# Minibinder variants against a bacterial cytidyltransferase-like domain-containing protein

The target is a cytidyltransferase-like domain-containing protein from bacteria.

Target sequence: MKKRNRNKTGFTCGAFDLTHAGHYLMFKEIKAKCDYLIVGLQVDPSIDRPDKNKPVETVKERRIKLEACKYIDEIIIYNTEVGLYNLLKKLNPDIRFMGIDWKDRPNYSRDKLPKMKVIYNSRNHTYSSSNLRERIIKKQKDVLN

Starting binder sequence: MLSKEERRKLAARILKKFVEAYKESGLSGEQLASDIRAFAPVRGLTPEEIKELSEAFLRAVRRLQ

The two are predicted to dock like this:
Amino acid sequence: MKKRNRNKTGFTCGAFDLTHAGHYLMFKEIKAKCDYLIVGLQVDPSIDRPDKNKPVETVKERRIKLEACKYIDEIIIYNTEVGLYNLLKKLNPDIRFMGIDWKDRPNYSRDKLPKMKVIYNSRNHTYSSSNLRERIIKKQKDVLN
Amino acid sequence: MLSKEERRKLAARILKKFVEAYKESGLSGEQLASDIRAFAPVRGLTPEEIKELSEAFLRAVRRLQ
């Protein structure tokens, strides 16, 4: 008997500021492992983490871009890590997907929901926001020089 | 342990960020006020400070409507 898709709901979240190709490869990988993908879109990560930058793009801009992604079925806006914990309790997704960098770090909502299944996304690419920003700056300097 | 002055500065920063979140997000003022009441204890504000903060936030929201 084929053990497959019992309408599994997946969840992942982040700020998704200045999205790059790696974000969309991640959404594709996640959607291969669930039937319905809910993406939590964080308004401003600097609220919980003062050393993080406020996103460059507004949440409205980021939502419009995510709505265009064929792998995402639903977008839910949230603000704080406590808000995320409450959202996850309400949604009770079958699988939560997290970046591999979180595997060995404290995470408020994961640590408060130890029975929730978590899969850590592999990073099978070299795309990054930092690299994209560097390429923009370099191109600008080449024009001005 | 945060001092009283540190808590006051933190409350002001929380207020500013939540008002900006309200303006950007389409989340209701009541939803965000509930989020403040859940979030602020985690950051070490006292019950009185949390009440004052959530009330100040809701007043700011009403002025924007």
């Amino acid at each position: 008997m084929k053990k497959r898709n019992r309408n599994k709901t997946g969840f992942t979240c982040g700020a998704f500021d200045l999205t790059h190709a790696g974000h969309y490869l991640m959404f594709k990988e996640i959607k291969a492992k669930c039937d319905y993908l809910i993406v939590g879109l964080q308004v401003d990560p600097s609220i919980d983490r003062p050393d993080k930058n406020k996103p460059v793009e507004t949440v409205k801009e980021r939502r419009i871009k995510l709505e265009a992604c064929k792998y995402i079925d639903e977008i839910i806006i949230y603000n704080t890590e406590v808000g995320l914990y409450n959202l996850l309790k309400k949604l009770n997704p079958d699988i939560r997907f997290m970046g591999i960098d979180w595997k060995d770090r404290p995470n408020y909502s994961r640590d408060k929901l130890p029975k929730m299944k978590v899969i850590y996304n592999s990073r099978n690419h070299t795309y990054s926001s930092s690299n994209l920003r560097e390429r923009i700056i370099k191109k600008q300097k080449d024009v001005l020089n | 342990m945060l001092s009283k002055e540190e808590r006051r500065k933190l409350a002001a920063r929380i207020l500013k960020k939540f008002v900006e979140a309200y303006k950007e997000s389409g989340l209701s003022g009541e939803q965000l006020a509930s989020d403040i009441r859940a979030f602020a204890p985690v950051r070490g504000l006292t019950p009185e400070e949390i009440k004052e903060l959530s009330e100040a936030f809701l007043r700011a929201v009403r002025r924007l409507q």

All structures and outcomes here are computed rather than measured, with each edit judged by how a predictive model rates the interface.

Step 1. What happens when the starting binder, the first baseline, receives p.Glu24Leu and p.Asp35Asn? Glu24 in helix 1 forms a salt bridge with target Lys54, while Asp35 in helix 2 grazes target Asn79, Thr80 and Gly83. Result: The variant scores far below the baseline and is dropped. It cannot be placed reliably on the target. Losing negative charge may be responsible, but the two edits cannot be judged separately.

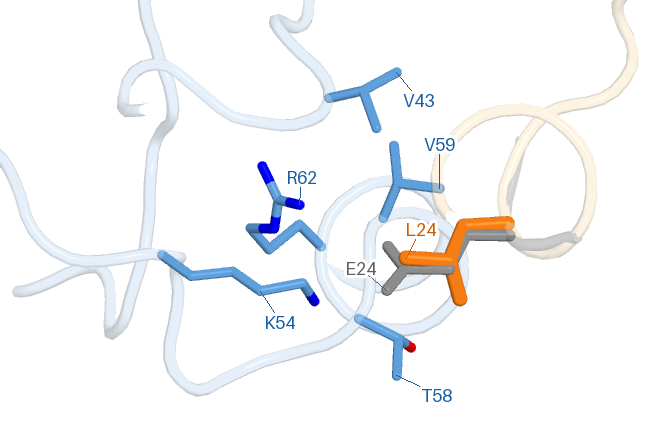
Binder edit p.Glu24Leu, overlaid on the earlier design's pose, with the old side chain gray, the new one orange and target Val43, Lys54, Thr58, Val59 and Arg62 blue. These views use one predicted model apiece and draw its polar contacts as dashes; only those that persist from model to model count as bonds in the text.

Step 2. How does p.Lys17Met fare? Binder Lys17 in helix 1 makes a salt bridge with target Asp44, hydrogen-bonds to target Ser46 and rests against both Ser46 and Ile47. Result: It scores below the baseline, which stays. The predicted placement is uncertain. Methionine is long but uncharged, so the likely cost is the loss of lysine's polar interactions.

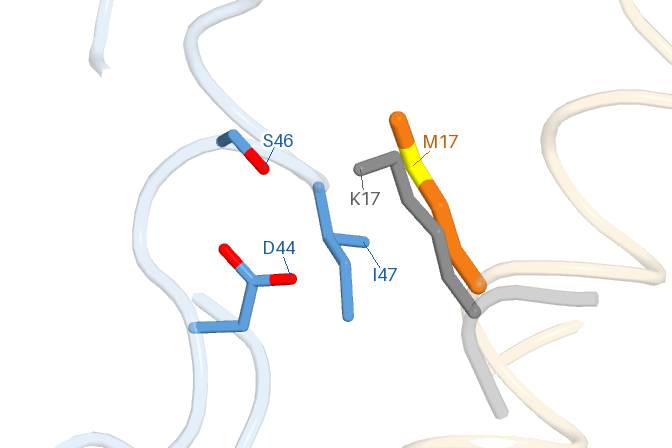
Binder edit p.Lys17Met with target Asp44, Ser46 and Ile47.

Step 3. What do p.Arg13Phe and p.Ser28Thr do together? Neither binder Arg13 in helix 1 nor Ser28 in the following loop contacts the target consistently. Result: The pair scores above the baseline and is carried forward. Phe13 lies against target Ile47, while Thr28 finds no regular partner. Binder Val42 now meets target Val82, and binder Phe39 and Arg43 lose their contacts with target Asp48. Extra hydrophobic cover for Ile47 could explain the gain, though neither edit is tested alone.

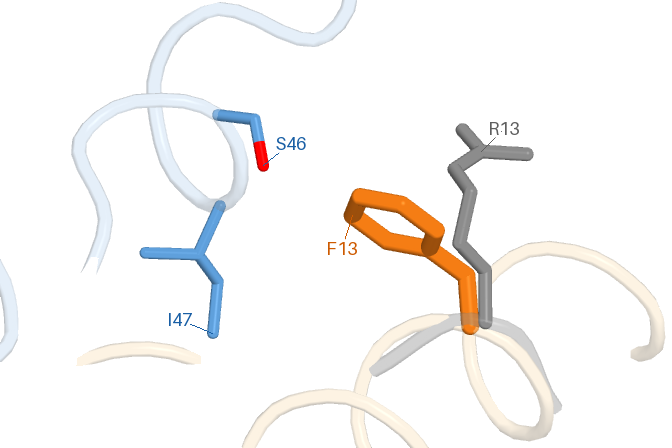
Binder edit p.Arg13Phe with target Ser46 and Ile47.

Step 4. What follows from p.Ala38Asp? Binder Ala38 in helix 2 only brushes target Val82 and Asn86. Result: Scoring above the baseline, this variant replaces it. Asp38 hydrogen-bonds to target Asn86, and binder Glu20 gains a salt bridge with target Lys54. The carboxylate probably helps by giving the asparagine amide a partner that alanine cannot supply.

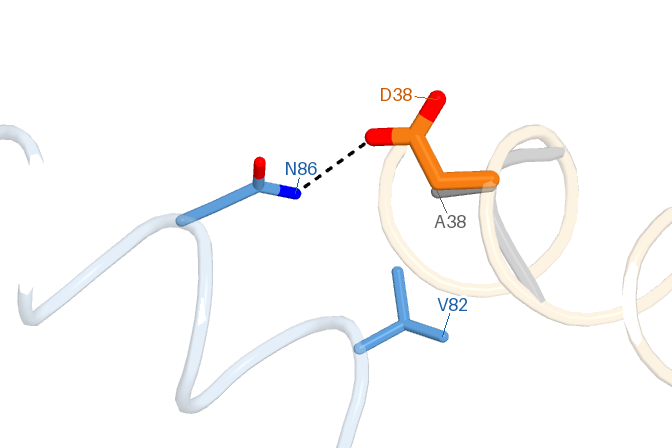
Binder edit p.Ala38Asp with target Val82 and Asn86.

Step 5. How does the design respond to p.Leu32Phe? Binder Leu32 in helix 2 sits against target Asn79. Result: The edit scores far below the baseline and is discarded. No dependable arrangement of the complex emerges. A rigid aromatic ring may fit poorly in the space that leucine occupies beside this target loop.

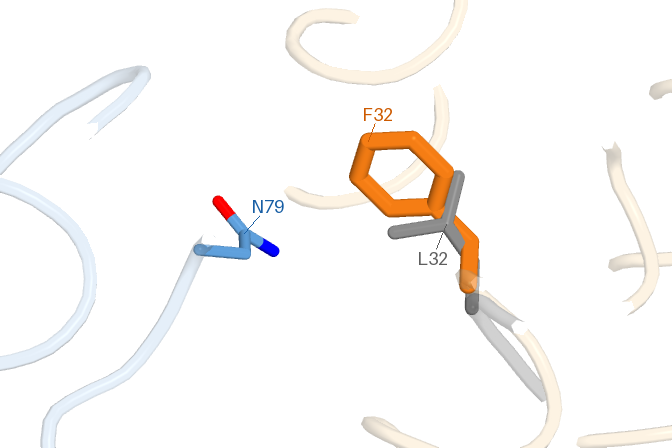
Binder edit p.Leu32Phe with target Asn79.

Step 6. What is the effect of p.Lys17Arg? Binder Lys17 pairs with target Asp44, hydrogen-bonds to Ser46 and leans on Ile47. Result: Arginine scores below the baseline, so lysine stays. Arg17 keeps the positive charge and makes the same interactions, so the contacts do not explain the drop. Its broader tip may suit the site less well.

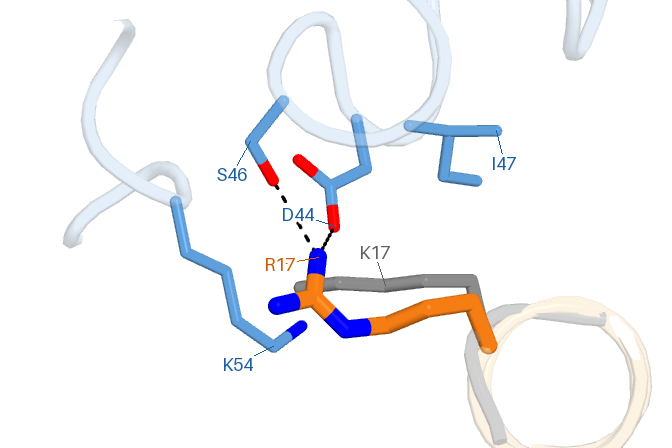
Binder edit p.Lys17Arg with target Asp44, Ser46, Ile47 and Lys54.

Step 7. What comes of p.Ile36Leu? Binder Ile36 in helix 2 has no lasting contact with the target. Result: This design scores far above the baseline and takes its place. Leu36 also stays out of regular contact, but its neighbour Asp35 gains a hydrogen bond to the backbone of target Gly83. The effect seems indirect: leucine generally favors helices more than isoleucine does, and it may adjust the binder's internal packing so that helix 2 meets the target better.

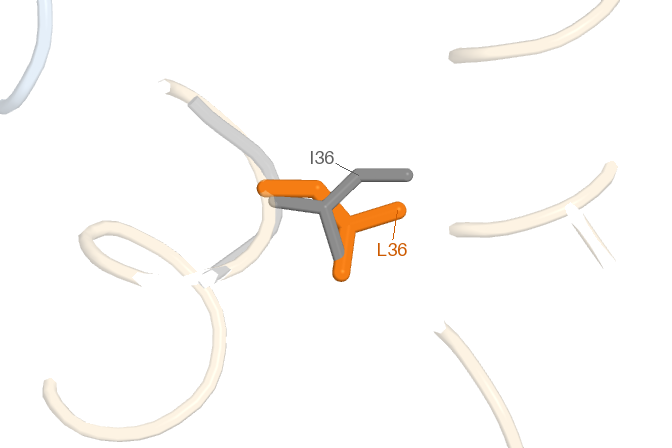
Binder edit p.Ile36Leu, with no target residue near enough to draw.

Step 8. How do p.Glu24Tyr and p.Asp35Leu fare as a pair? Binder Glu24 bridges to target Lys54. Binder Asp35 rests on target Thr80 and hydrogen-bonds to Asn79, Thr80 and the Gly83 backbone. Result: Together they score far below the baseline, and neither is kept. The binder's position becomes uncertain. Leucine's side chain cannot make Asp35's hydrogen bonds, a plausible cause, although the tyrosine may contribute too.

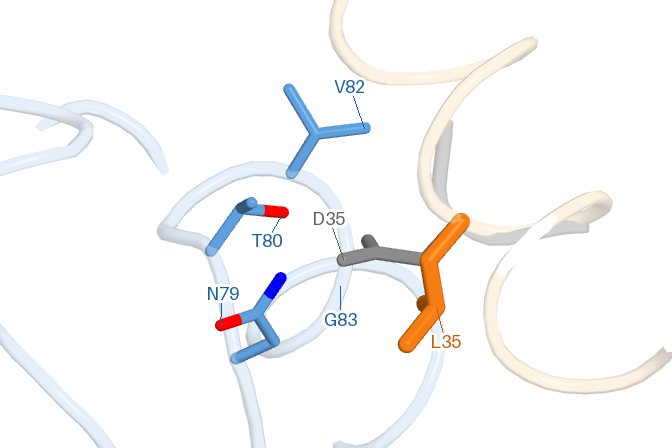
Binder edit p.Asp35Leu, overlaid on the earlier design's pose, with target Asn79, Thr80, Val82 and Gly83.

Step 9. What happens with p.Glu20Ile and p.Leu27Val? Binder Glu20 in helix 1 forms a salt bridge with target Lys54 but also lies near the like-charged target Asp44. Binder Leu27, in the loop, touches Ile77 on a target strand. Result: The baseline stands, as the variant scores far below it. No trustworthy placement is predicted. Isoleucine cannot form the salt bridge and valine may be too short to reach Ile77, so either edit could be at fault.

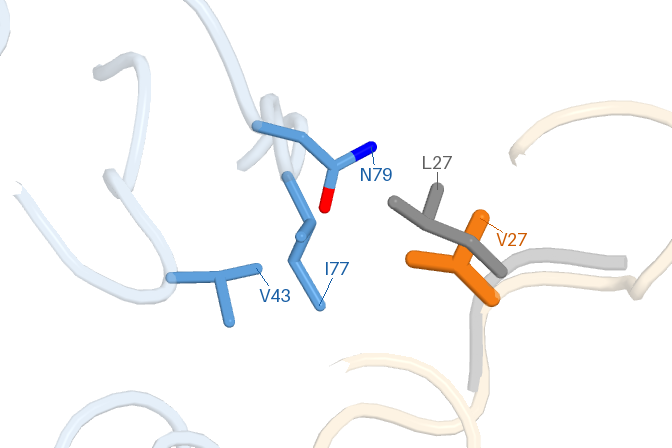
Binder edit p.Leu27Val with target Val43, Ile77 and Asn79.

Step 10. Where does p.Lys17Ala rank? Binder Lys17 still engages target Asp44, Ser46 and Ile47. Result: Alanine scores far below the baseline and is rejected. The model cannot settle on a docked position. A methyl group offers neither the charged tip nor the long hydrocarbon stem, and both probably contribute here.

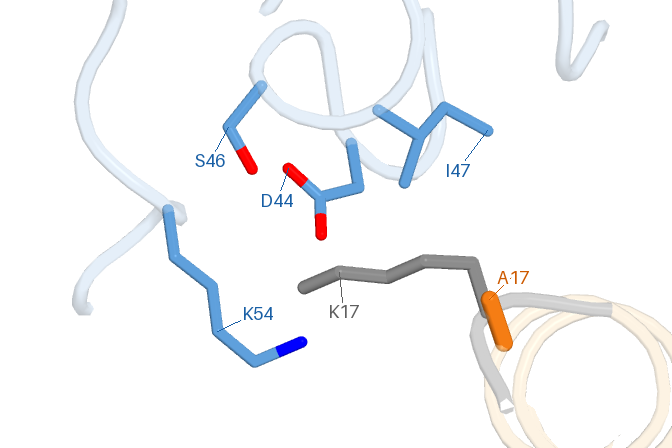
Binder edit p.Lys17Ala with target Asp44, Ser46, Ile47 and Lys54.

Step 11. What does p.Glu49Asp do? Binder Glu49 in helix 3 makes no consistent contact with the target. Result: The variant scores about level with the baseline and is not adopted. Asp49 likewise has no regular target partner. Shortening a side chain outside the interface while keeping its charge presumably disturbs little.

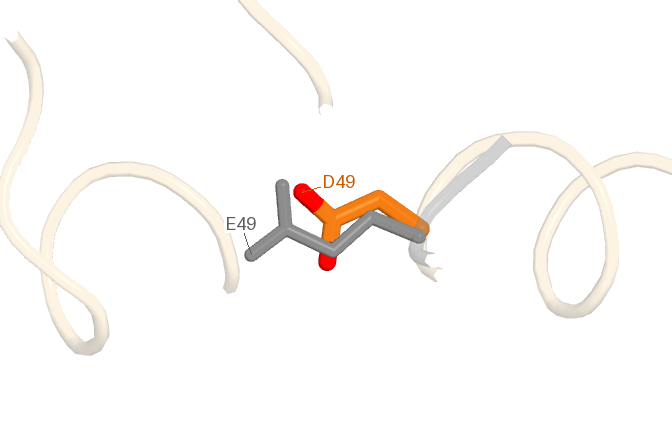
Binder edit p.Glu49Asp, with no target residue close enough to show.

Step 12. How does p.Glu24Gly compare? Binder Glu24 holds its salt bridge with target Lys54. Result: Glycine scores roughly even with the baseline, which is retained. Gly24 only skims target Val59, and binder Phe39 regains contact with target Asp48. This salt bridge appears dispensable, perhaps because binder Glu20 also pairs with Lys54. The losses in steps 1 and 8 therefore more likely reflect the Asp35 edits or the bulky replacements at position 24.

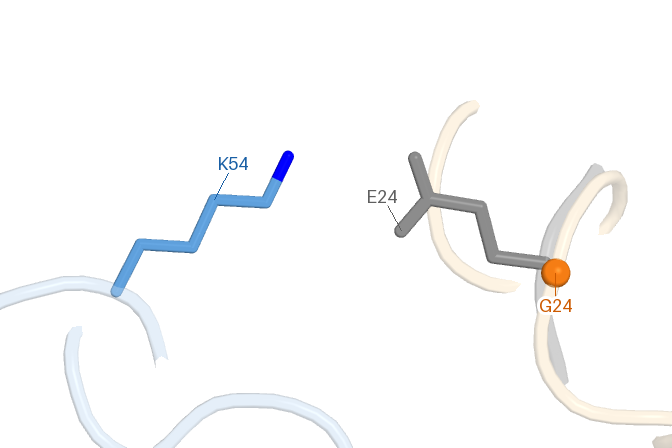
Binder edit p.Glu24Gly with target Lys54.

Step 13. What is the joint effect of p.Lys17Leu and p.Arg43Glu? Binder Lys17 contacts target Asp44, Ser46 and Ile47, and binder Arg43 in helix 2 hydrogen-bonds to the backbone of that same Ile47. Result: The combination scores far below the baseline and is set aside. Its modelled placement is unreliable. Removing two positive charges and adding a negative one probably suits the region around target Asp44 and Asp48 poorly, though each edit's share is unknown.

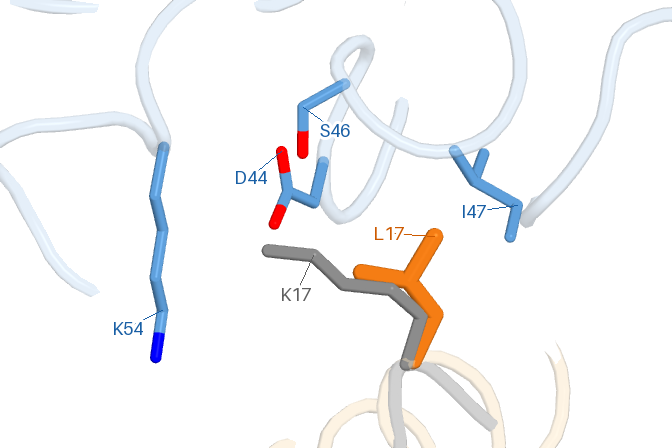
Binder edit p.Lys17Leu, overlaid on the earlier design's pose, with target Asp44, Ser46, Ile47 and Lys54.

Step 14. What follows from p.Ala21Val with p.Arg43Lys? Binder Ala21 in helix 1 lightly contacts target Val43 and Asn79, while binder Arg43 bonds to the target Ile47 backbone. Result: This pair scores below the baseline and is not kept. Val21 presses against target Val43 and Asn79, binder Glu24 also meets Val43, and Lys43 hydrogen-bonds to the target Asp48 backbone. However, binder Phe18 loses target Ile47, and binder Glu20 loses its bridge to target Lys54. The edits may shift the binder, trading established contacts for less useful ones.

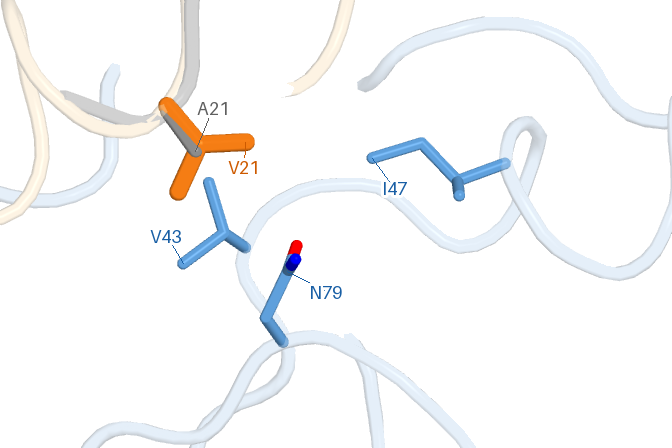
Binder edit p.Ala21Val with target Val43, Ile47 and Asn79.

Step 15. How does the design respond to p.Phe18Asn and p.Glu24Tyr? Binder Phe18 in helix 1 lies against target Ile47 and Thr80, and binder Glu24 pairs with target Lys54. Result: It scores far below the baseline, so both edits are dropped. Asn18 hydrogen-bonds to target Asn79, and Tyr24 just reaches target Val59. Binder Phe13 adds contact with target Ser46, while binder Lys17 comes near the like-charged target Lys54. Lost aromatic packing and charge repulsion are plausible costs, but neither edit is isolated.

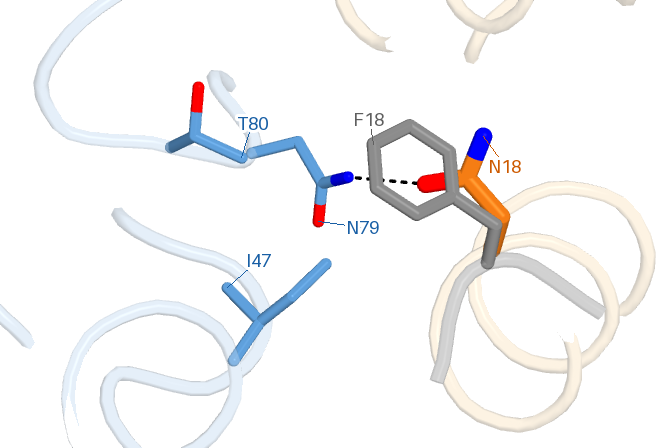
Binder edit p.Phe18Asn with target Ile47, Asn79 and Thr80.

Step 16. What comes of p.Ser25Trp? Binder Ser25, in the loop after helix 1, rests against target Val43. Result: Tryptophan scores far below the baseline, and serine remains. Trp25 spreads across target Val59, Lys60, Arg63 and Ile77, while binder Glu24 gains contact with target Thr58 and Val59, including a hydrogen bond to the Val59 backbone. These added contacts do not explain the fall. Accommodating the large ring may strain the fit elsewhere.

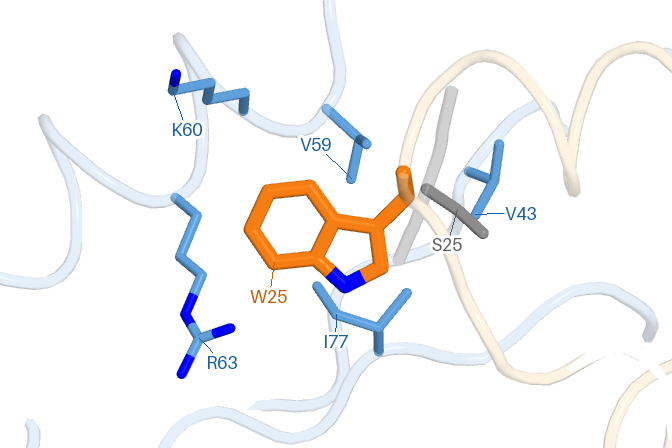
Binder edit p.Ser25Trp with target Val43, Val59, Lys60, Arg63 and Ile77.

Step 17. Where does p.Leu32Tyr rank? Binder Leu32 contacts target Asn79. Result: The variant scores far below the baseline and is discarded. Tyr32 still touches Asn79, but binder Glu20, Ser25 and Arg43 lose their respective interactions with target Lys54, Val43 and the Ile47 backbone. Together with step 5, this suggests that an aromatic ring here disturbs how the whole binder sits.

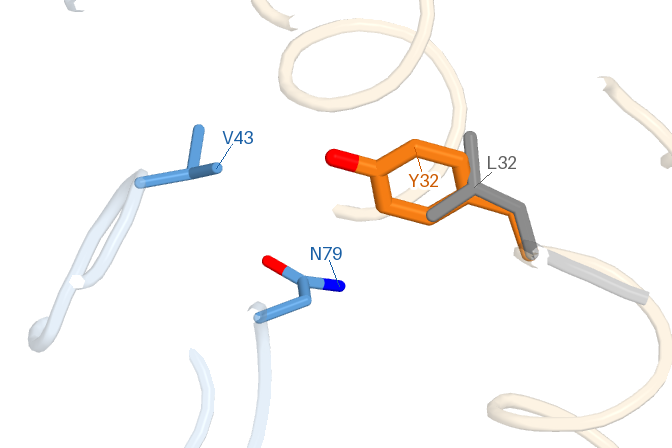
Binder edit p.Leu32Tyr with target Val43 and Asn79.

The best design overall is the baseline set in step 7, carrying p.Arg13Phe, p.Ser28Thr, p.Ile36Leu and p.Ala38Asp. It scores far above the start, and its interface is predicted with confidence.

Final binder sequence: MLSKEERRKLAAFILKKFVEAYKESGLTGEQLASDLRDFAPVRGLTPEEIKELSEAFLRAVRRLQ

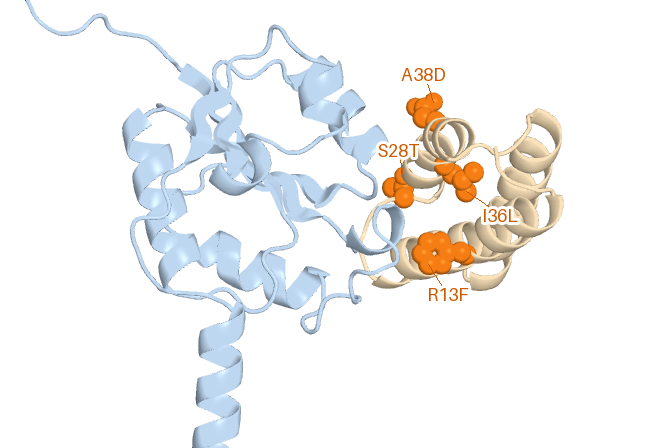
The whole final complex, with the target pale blue, the binder pale orange and side chains that differ from the start as orange spheres.

The predictions favor a binder that surrounds target Ile47 with hydrophobic groups, here Phe13, Phe18, Phe39 and the stem of Lys17. Binder position 17 is best served by lysine, whose tip engages target Asp44 and Ser46; methionine, alanine and even arginine all score below it. Binder Arg43 adds a hydrogen bond to the Ile47 backbone, and binder Glu20 and Glu24 pair with target Lys54, although Glu24 can give way to glycine with little change.

Along helix 2, the favored design has aspartate at position 35 for target Asn79, Thr80 and Gly83, aspartate at 38 for target Asn86, and valine at 42 against target Val82. Leucine is preferred at binder position 32, beside target Asn79, and at 36, where it seems to act indirectly. In the binder's loop, a small Ser25 meets target Val43 and Leu27 reaches target Ile77. Support for binder positions 13, 18, 20, 27, 35 and 43 comes only from contacts and paired edits, and for 39 and 42 from contacts alone.

The predictions argue against aromatic rings at binder position 32, tryptophan at 25 and replacing Lys17, and more tentatively against removing the charge of Asp35 or the ring of Phe18. They favor side chains that preserve the overall fit over larger ones that merely add contacts.